A minibinder against a UTRA domain from Halalkalibacter kiskunsagensis

The starting design was an 81-residue minibinder that laid its fourth strand alongside a strand of its target, a UTRA domain-containing protein from Halalkalibacter kiskunsagensis. All the structures and effects on binding described here were computed, and none was measured.

Target sequence: MVIKSSEKTLNVVYATTYEANLFQCDIGTPLYSIETTAFDQTQQPIHRSRSLFLANKVTFTLKSEKK

Starting binder sequence: DGEVVSLRTFWVKIRGLDVKVIRVQRKLGPYRYLVEVNIFFYKDGKFLSPSEEEILSSKLMSEEELLKFVEEKVKEFLKIQ

The two are predicted to dock like this:
């Protein structure tokens, strides 16, 4: 498996019964969803990843530079 | 949609986390497999986060490859914490 590019998406989703039971939180609790799709040299998606977090447990930092 | 050809479920401790792993491998066709790995991170008995992984591959994932993959996901998770 050779990854040539990837796309990462951050969304807010709301806990369903399944996530509420896992996290031991209320249904509807906001969660961060991070989805990553990785592509090979032919731009075929070869790996999809999805992670969920309680919103108060993570910090995302983006560094940006202008020229 | 493919036929399940392998199912593994186990717990492993990596870098201070208790990790539950469920891997399903499905055959989609000749040299086309879908490897699904569901990973659940726990610490001190408390659930922290799930990671759902889908990998399209030309071959089945070995047990050694599975453990390496899980360790890489643990490292990635710990950088977010």
């Amino acid at each position: 498996m050779v990854i040539k590019s990837s796309e990462k998406t951050l969304n807010v989703v709301y806990a369903t019964t399944y996530e509420a039971n896992l996290f031991q939180c209320d249904i509807g609790t906001p969660l961060y969803s991070i989805e990553t799709t990785a592509f090979d040299q032919t731009q075929q998606p070869i790996h999809r990843s999805r992670s969920l977090f309680l919103a108060n447990k993570v910090t995302f930092t983006l560094k940006s530079e202008k020229k | 949609d493919g036929e399940v050809v392998s199912l593994r479920t186990f717990w492993v401790k990596i870098r201070g986390l208790d990790v539950k792993v469920i891997r399903v491998q499905r055959k989609l066709g000749p040299y086309r497999y879908l490897v699904e790995v569901n990973i659940f991170f726990y610490k001190d008995g408390k659930f922290l986060s799930p990671s759902e992984e889908e990998i399209l591959s030309s071959k089945l994932m070995s047990e050694e490859e599975l453990l390496k993959f899980v360790e890489e996901k643990v490292k990635e998770f710990l950088k977010i914490q």

The binder's Pro50, Glu52, Glu54 and Leu56 made backbone hydrogen bonds with the target's Leu52, Arg50, Arg48 and Ile46, respectively. Beside this pairing, the binder's Phe40 and Phe47 rested against a target helix, both on Leu22 and the latter on Phe23 as well. The binder's own helix brought Phe69 to the target's His47, and Phe77 and Ile80 to its Phe53. Each trial swapped binder residues in the current lead, the best design up to that point, and was compared with it.

1. E52D+I55H was computed to be unfavorable. In the binder's pairing strand, Glu52 had formed a salt bridge with the target's Arg50, and Ile55 had lain against the target's His47. Aspartate shortened the acid's reach and histidine made a hydrophobic position more polar. The variant could not be placed reliably, so its contacts were unknown and neither swap could be singled out.

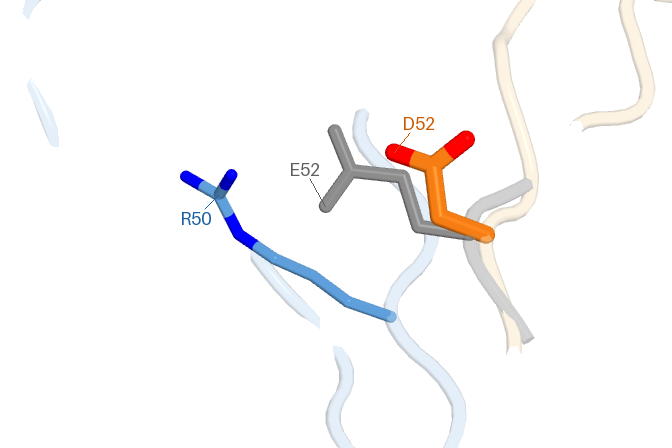
E52D is shown by the target's Arg50, with the old side chain in gray, the new one in orange and target residues in blue. Each close-up shows one of several predicted models, with close polar atoms joined by dashes; the description keeps to bonds found in a majority of the models.

2. F47S+F69L also came out unfavorable in the computation. The binder's Phe47 had covered the target's Leu22 and Phe23, while its Phe69 had met the target's His47. Both rings gave way to smaller side chains, and no dependable complex emerged. Lost nonpolar surface was a plausible cause, though either site could have been responsible.

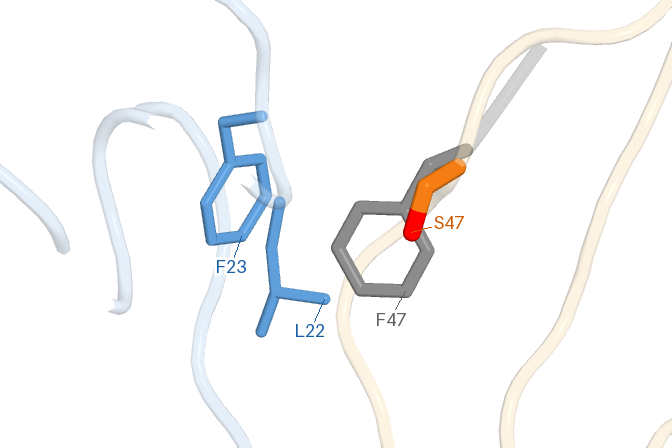
F47S is shown near the target's Leu22 and Phe23, with the variant laid onto the earlier design's pose.

3. For E52V+F69E, the computed effect was unfavorable. Valine removed the charge that had paired with the target's Arg50, and glutamate put a charge where a ring had leaned on the target's His47. The binder's placement was again uncertain, which left the two effects unresolved. The starting design remained the current lead.

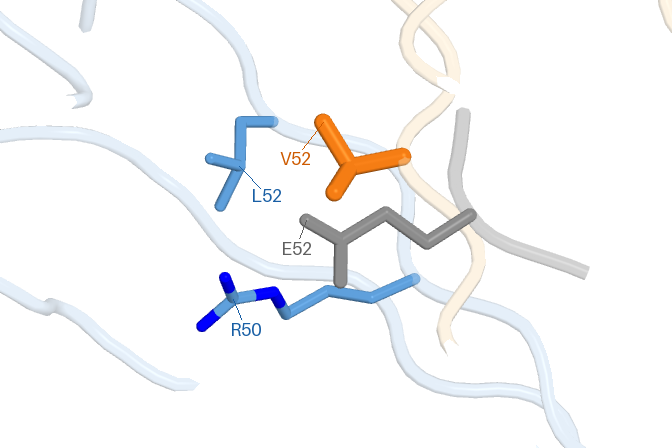
E52V is shown with the target's Arg50 and Leu52.

4. D1S+S49G was computed to be favorable and became the current lead. Binder position 1, in a loop, had no lasting contact with the target as either residue. The binder's Ser49 had hydrogen-bonded to the backbone of the target's Leu52 and touched its Phe53, whereas Gly49 only grazed the target's Phe23 and Leu52. These contacts did not explain the gain, and neither swap was tested alone.

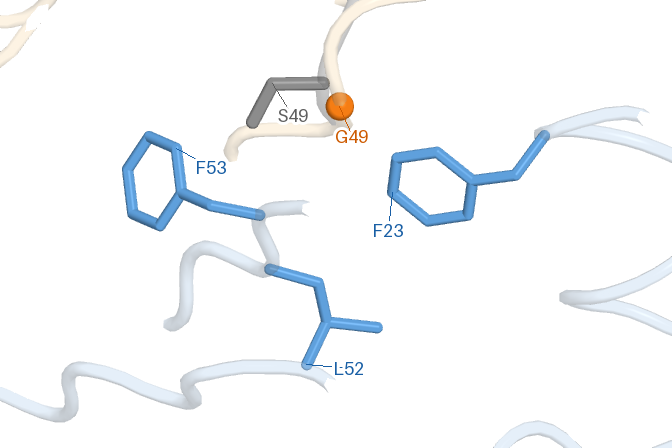
S49G is shown among the target's Phe23, Leu52 and Phe53.

5. P50L, made on its own, was computed to be favorable and was carried forward. Like the proline, the binder's Leu50 made a backbone hydrogen bond with the target's Leu52 and packed against it, but it gave up the contact with the target's Phe23. The benefit may therefore have come from the backbone. Proline lacks an amide hydrogen and restricts the chain's geometry, so replacing it probably let the strand pair more comfortably.

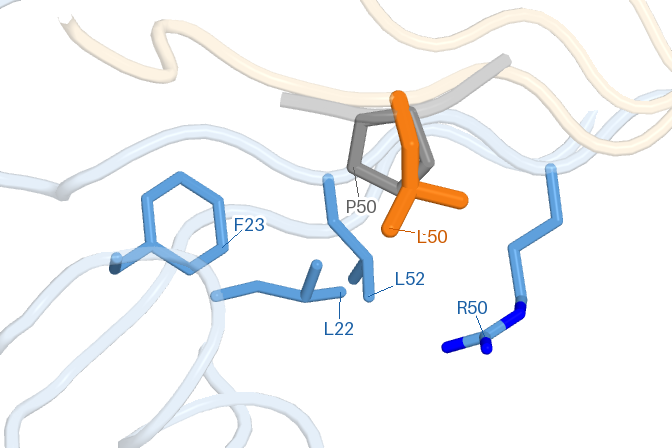
P50L is shown with the target's Leu22, Phe23, Arg50 and Leu52.

6. K73R was computed to be neutral, and the current lead stood. Lysine and arginine at this position on the binder's helix both just brushed the target's Ser49. A salt bridge appeared elsewhere, between the binder's Glu54 and the target's Arg48, without any evident benefit. One long, positive side chain seemed as good as the other.

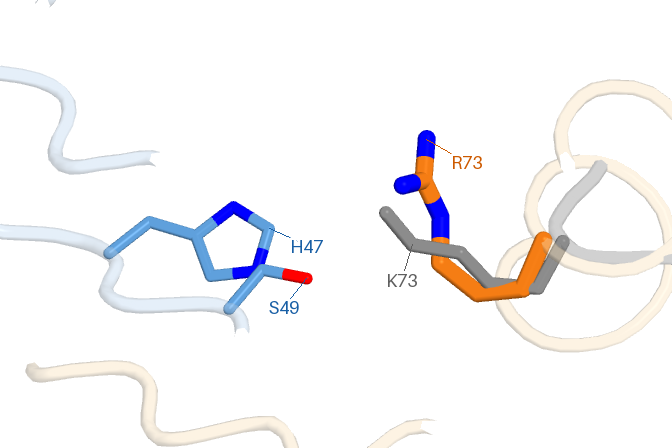
K73R is shown near the target's His47 and Ser49.

7. E52Q+F77V made little computed difference and was not kept. The binder's Gln52 lost the salt bridge to the target's Arg50 but preserved the backbone hydrogen bond with it. Val77, on the binder's helix, still reached the target's Phe53 despite its smaller size. Unless the swaps offset each other, neither the charge at 52 nor the ring at 77 was essential.

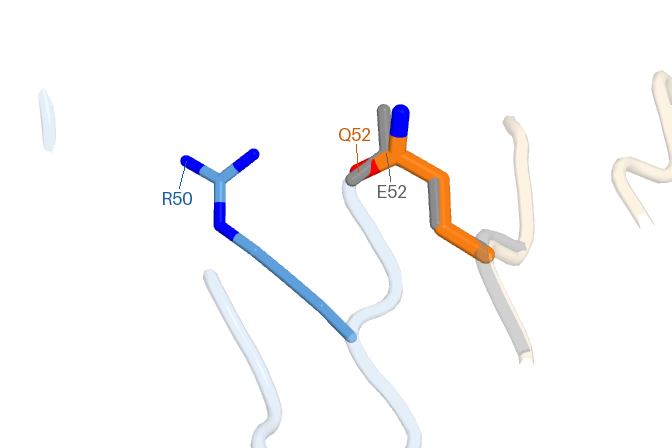
E52Q is shown beside the target's Arg50.

8. F47E+L50P was computed to be strongly unfavorable. Glutamate replaced the binder ring that had sat on the target's Leu22 and Phe23, and proline returned opposite the target's Leu52. No reliable binding position was found. Trial 5 had already shown proline to be the poorer choice, and a charge facing a hydrophobic patch probably added to the cost.

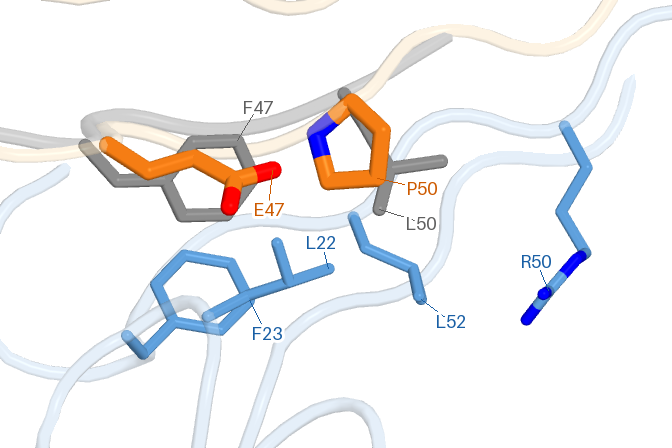
F47E+L50P is shown with the target's Leu22, Phe23, Arg50 and Leu52, the variant laid onto the earlier design's pose.

9. The computed effect of F47W+I55Y was strongly unfavorable too. The binder's Trp47 kept the target's Phe23 but traded Leu22 for Leu54, and its Tyr55 kept the target's His47 but left Met1. Elsewhere, the binder's Phe40 and Leu50 gained contact with the target's Phe23, and its Leu56 with Met1. The binder's Phe69 came away from the target's His47, and the hydrogen bond between the two chains' Ser51 residues disappeared. The bulkier rings seemed to have shifted the fit, although their separate roles were unclear.

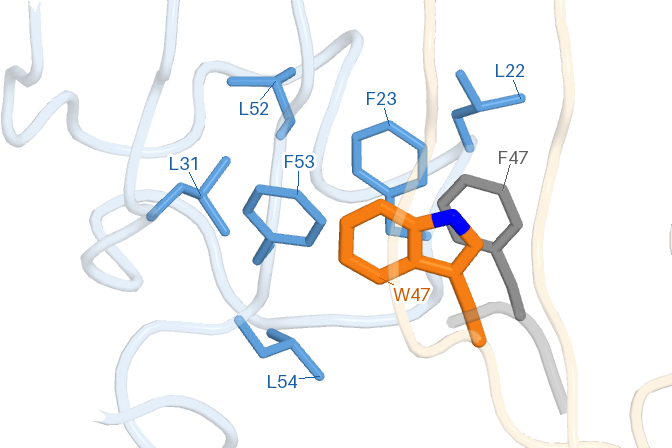
F47W is shown among target residues including Leu22, Phe23 and Leu54.

10. L50P+E53P was computed to be highly unfavorable. The binder's Leu50 had paired with the target's Leu52, and its Glu53 had hydrogen-bonded to the target's His47 and Ser49. The variant had no trustworthy placement. Prolines at both sites probably distorted the pairing strand, and the one at 53 also removed a side chain able to accept hydrogen bonds.

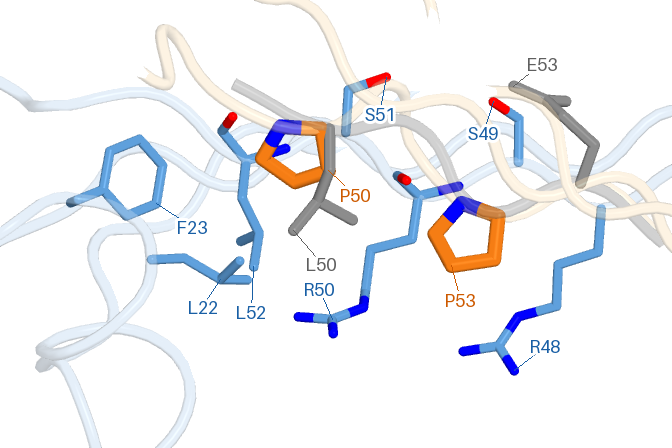
L50P+E53P is shown along the target's strand from Arg48 to Leu52, with the variant laid onto the earlier design's pose.

11. I80L was computed to be about neutral and was set aside. Near the end of the binder's helix, Ile80 had touched the target's Phe53 and Val58, while leucine retained only Phe53. The exact branching of this hydrophobic side chain appeared to matter little.

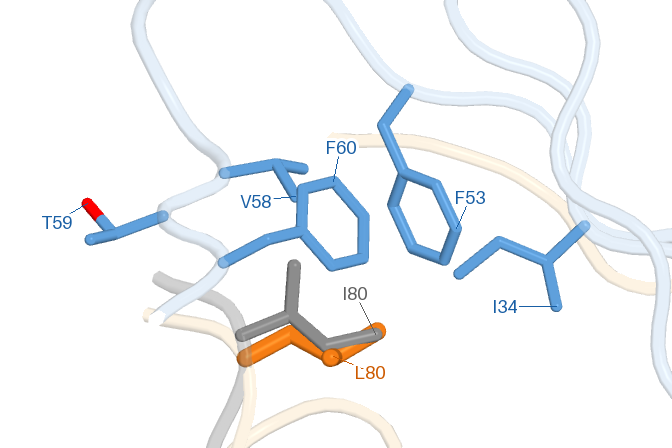
I80L is shown near target residues including Phe53, Val58 and Phe60.

12. F40V was computed to be unfavorable. From the binder's third strand, Phe40 had only lightly touched the target's Tyr18 and Leu22, and valine made no consistent contact at all. New packing between the binder's Leu56 and the target's Ile46 did not compensate. This single swap suggested that the ring mattered more than its light contact implied, perhaps by covering the edge of the hydrophobic patch or supporting the binder's own fold.

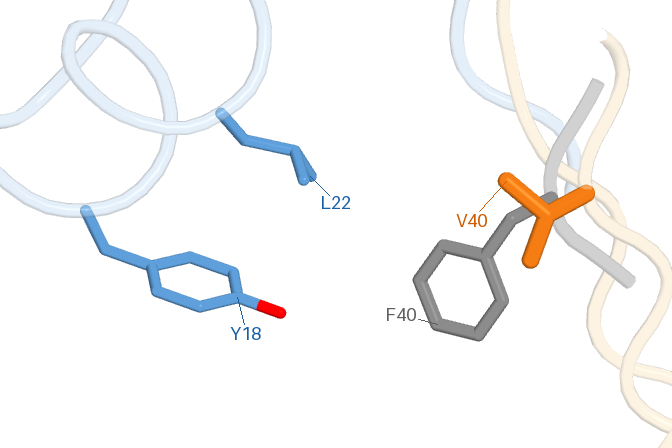
F40V is shown facing the target's Tyr18 and Leu22.

13. With L50Y+I80Y, the computed outcome was essentially unchanged. The binder's Tyr50 kept the backbone bond and packing with the target's Leu52 and added a hydrogen bond to its Arg50. Tyr80 held on to the target's Phe53 and exchanged Val58 for Ile34 and Phe60, while the binder's Glu76 gained a salt bridge to the target's Lys8. Both sites apparently had room for a ring, but the added contacts did not displace the current lead.

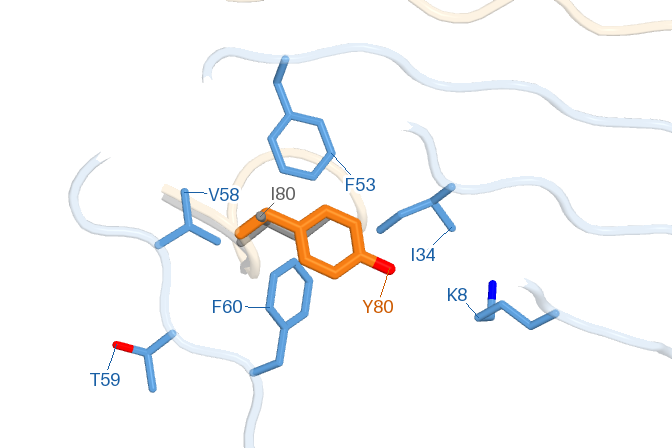
I80Y is shown with target residues including Lys8, Ile34, Phe53 and Phe60.

14. E52H+I80M was likewise computed to be neutral and was not retained. The binder's His52 maintained the backbone bond to the target's Arg50 without the salt bridge. Its Met80 lay on the target's Phe53 and Ile34 instead of Phe53 and Val58. Together with trial 7, this suggested that the salt bridge was dispensable in the current lead.

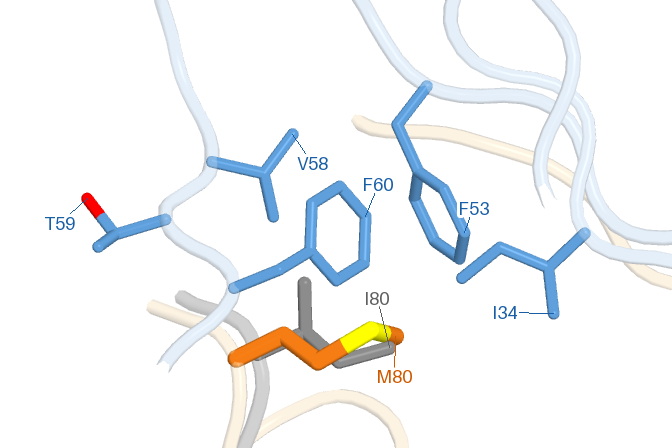
I80M is shown near target residues including Ile34, Phe53 and Val58.

15. G49S+E53D was computed to be favorable and became the current lead. Restoring the binder's Ser49 brought back its hydrogen bond to the backbone of the target's Leu52 and its packing on Phe53. The binder's Asp53 made the same contacts with the target's His47 and Ser49 as glutamate had. The binder's Leu50 stopped packing on the target's Leu52, and the bond between the Ser51 residues was lost. The regained serine bond or the shorter, less flexible acid might have helped, but neither was isolated, and serine had been removed in the favorable pair of trial 4.

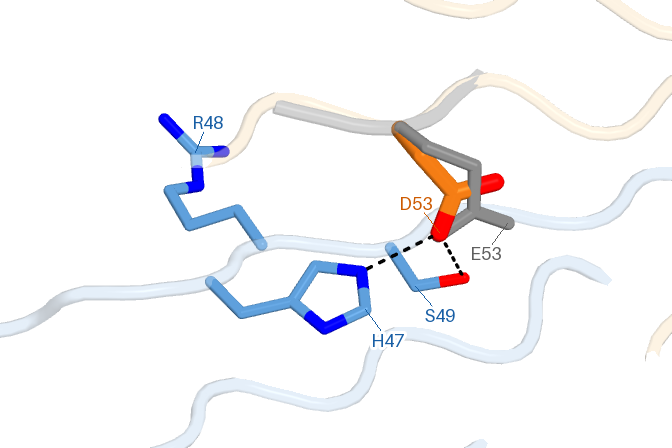
E53D is shown with the target's His47, Arg48 and Ser49.

16. L50I had a negligible computed effect, so leucine stayed. The binder's Ile50 preserved the backbone bond with the target's Leu52 and restored side-chain packing against it. That packing brought no clear gain, which supported the idea that this position mainly needed a backbone suited to a strand.

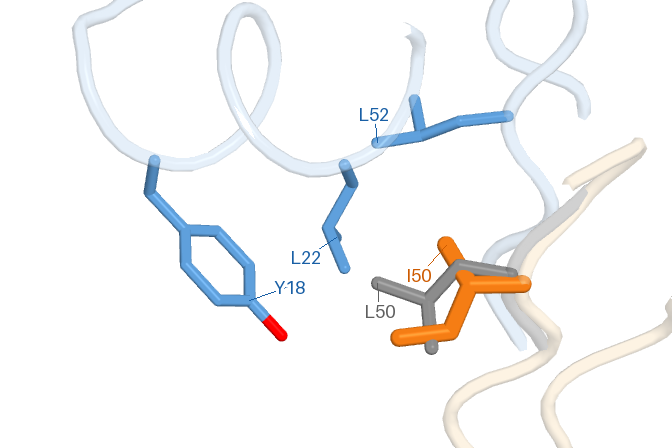
L50I is shown near the target's Tyr18, Leu22 and Leu52.

17. L48A+L56T was computed to be neutral and was not carried forward. The binder's Leu48 had skimmed the target's Phe23 and Leu52, and alanine skimmed these and Phe53. The binder's Thr56 kept the backbone bond to the target's Ile46 but lost the packing against it. The binder's Lys46 also no longer sat close to the like charge of the target's Lys57. Either these changes were minor or they cancelled out.

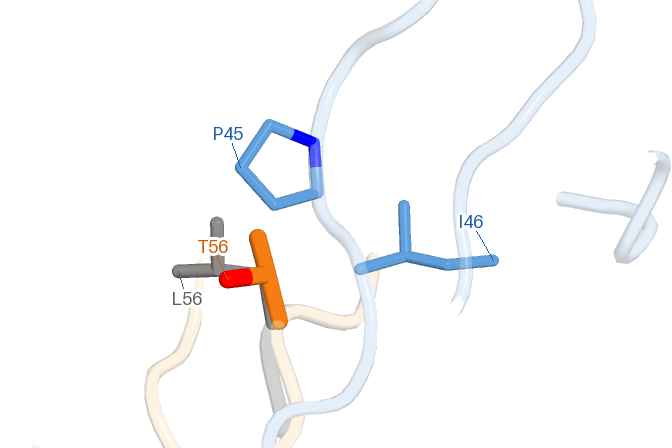
L56T is shown beside the target's Pro45 and Ile46.

18. L50P+D53P was computed to be very unfavorable. The swaps put prolines where the binder's Leu50 had paired with the target's Leu52 and its Asp53 had hydrogen-bonded to the target's His47 and Ser49. As in trial 10, the binder could not be positioned with confidence, probably because the strand no longer paired well.

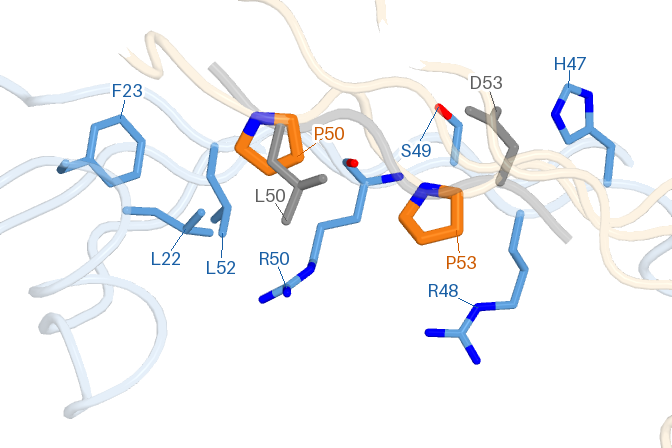
L50P+D53P is shown along the target's His47, Arg48, Ser49, Arg50 and Leu52, with the variant laid onto the earlier design's pose.

The best design overall came from trial 15. It carried D1S+P50L+E53D, with position 49 back at its original serine. Its predicted binding was far better than that of the starting design, and its interface was modelled with confidence.

Final binder sequence: SGEVVSLRTFWVKIRGLDVKVIRVQRKLGPYRYLVEVNIFFYKDGKFLSLSEDEILSSKLMSEEELLKFVEEKVKEFLKIQ

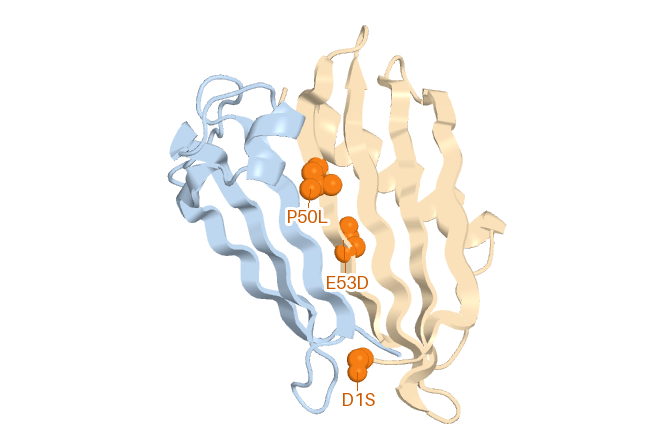
The final complex is shown with the target in pale blue, the binder in pale orange and the side chains that differ from the start as orange spheres.

Taken together, the predictions favored a regular binder strand whose positions 50, 52, 54 and 56 paired with the backbone of the target's Leu52, Arg50, Arg48 and Ile46. The clearest single gain came from replacing proline at 50, where leucine, isoleucine and tyrosine all served. At 53, the best design offered a short acid to the target's His47 and Ser49, along with a serine at 49 bonded to the target's backbone, although these were adopted only as a pair.

On the flanks, the predictions favored phenylalanine at binder positions 40 and 47, facing the target's helix around Leu22 and Phe23, and Ile55 and Phe69 against the target's His47. Only Phe40 was tested alone, so the case for the others rested on paired swaps. Around the target's Phe53, binder positions 77 and 80 accepted hydrophobic side chains of varied size, and the salt bridge from position 52 appeared optional. The predictions argued against prolines in the pairing strand and against shrinking Phe40, and more tentatively against polar, charged or differently sized replacements at 47, 55 and 69.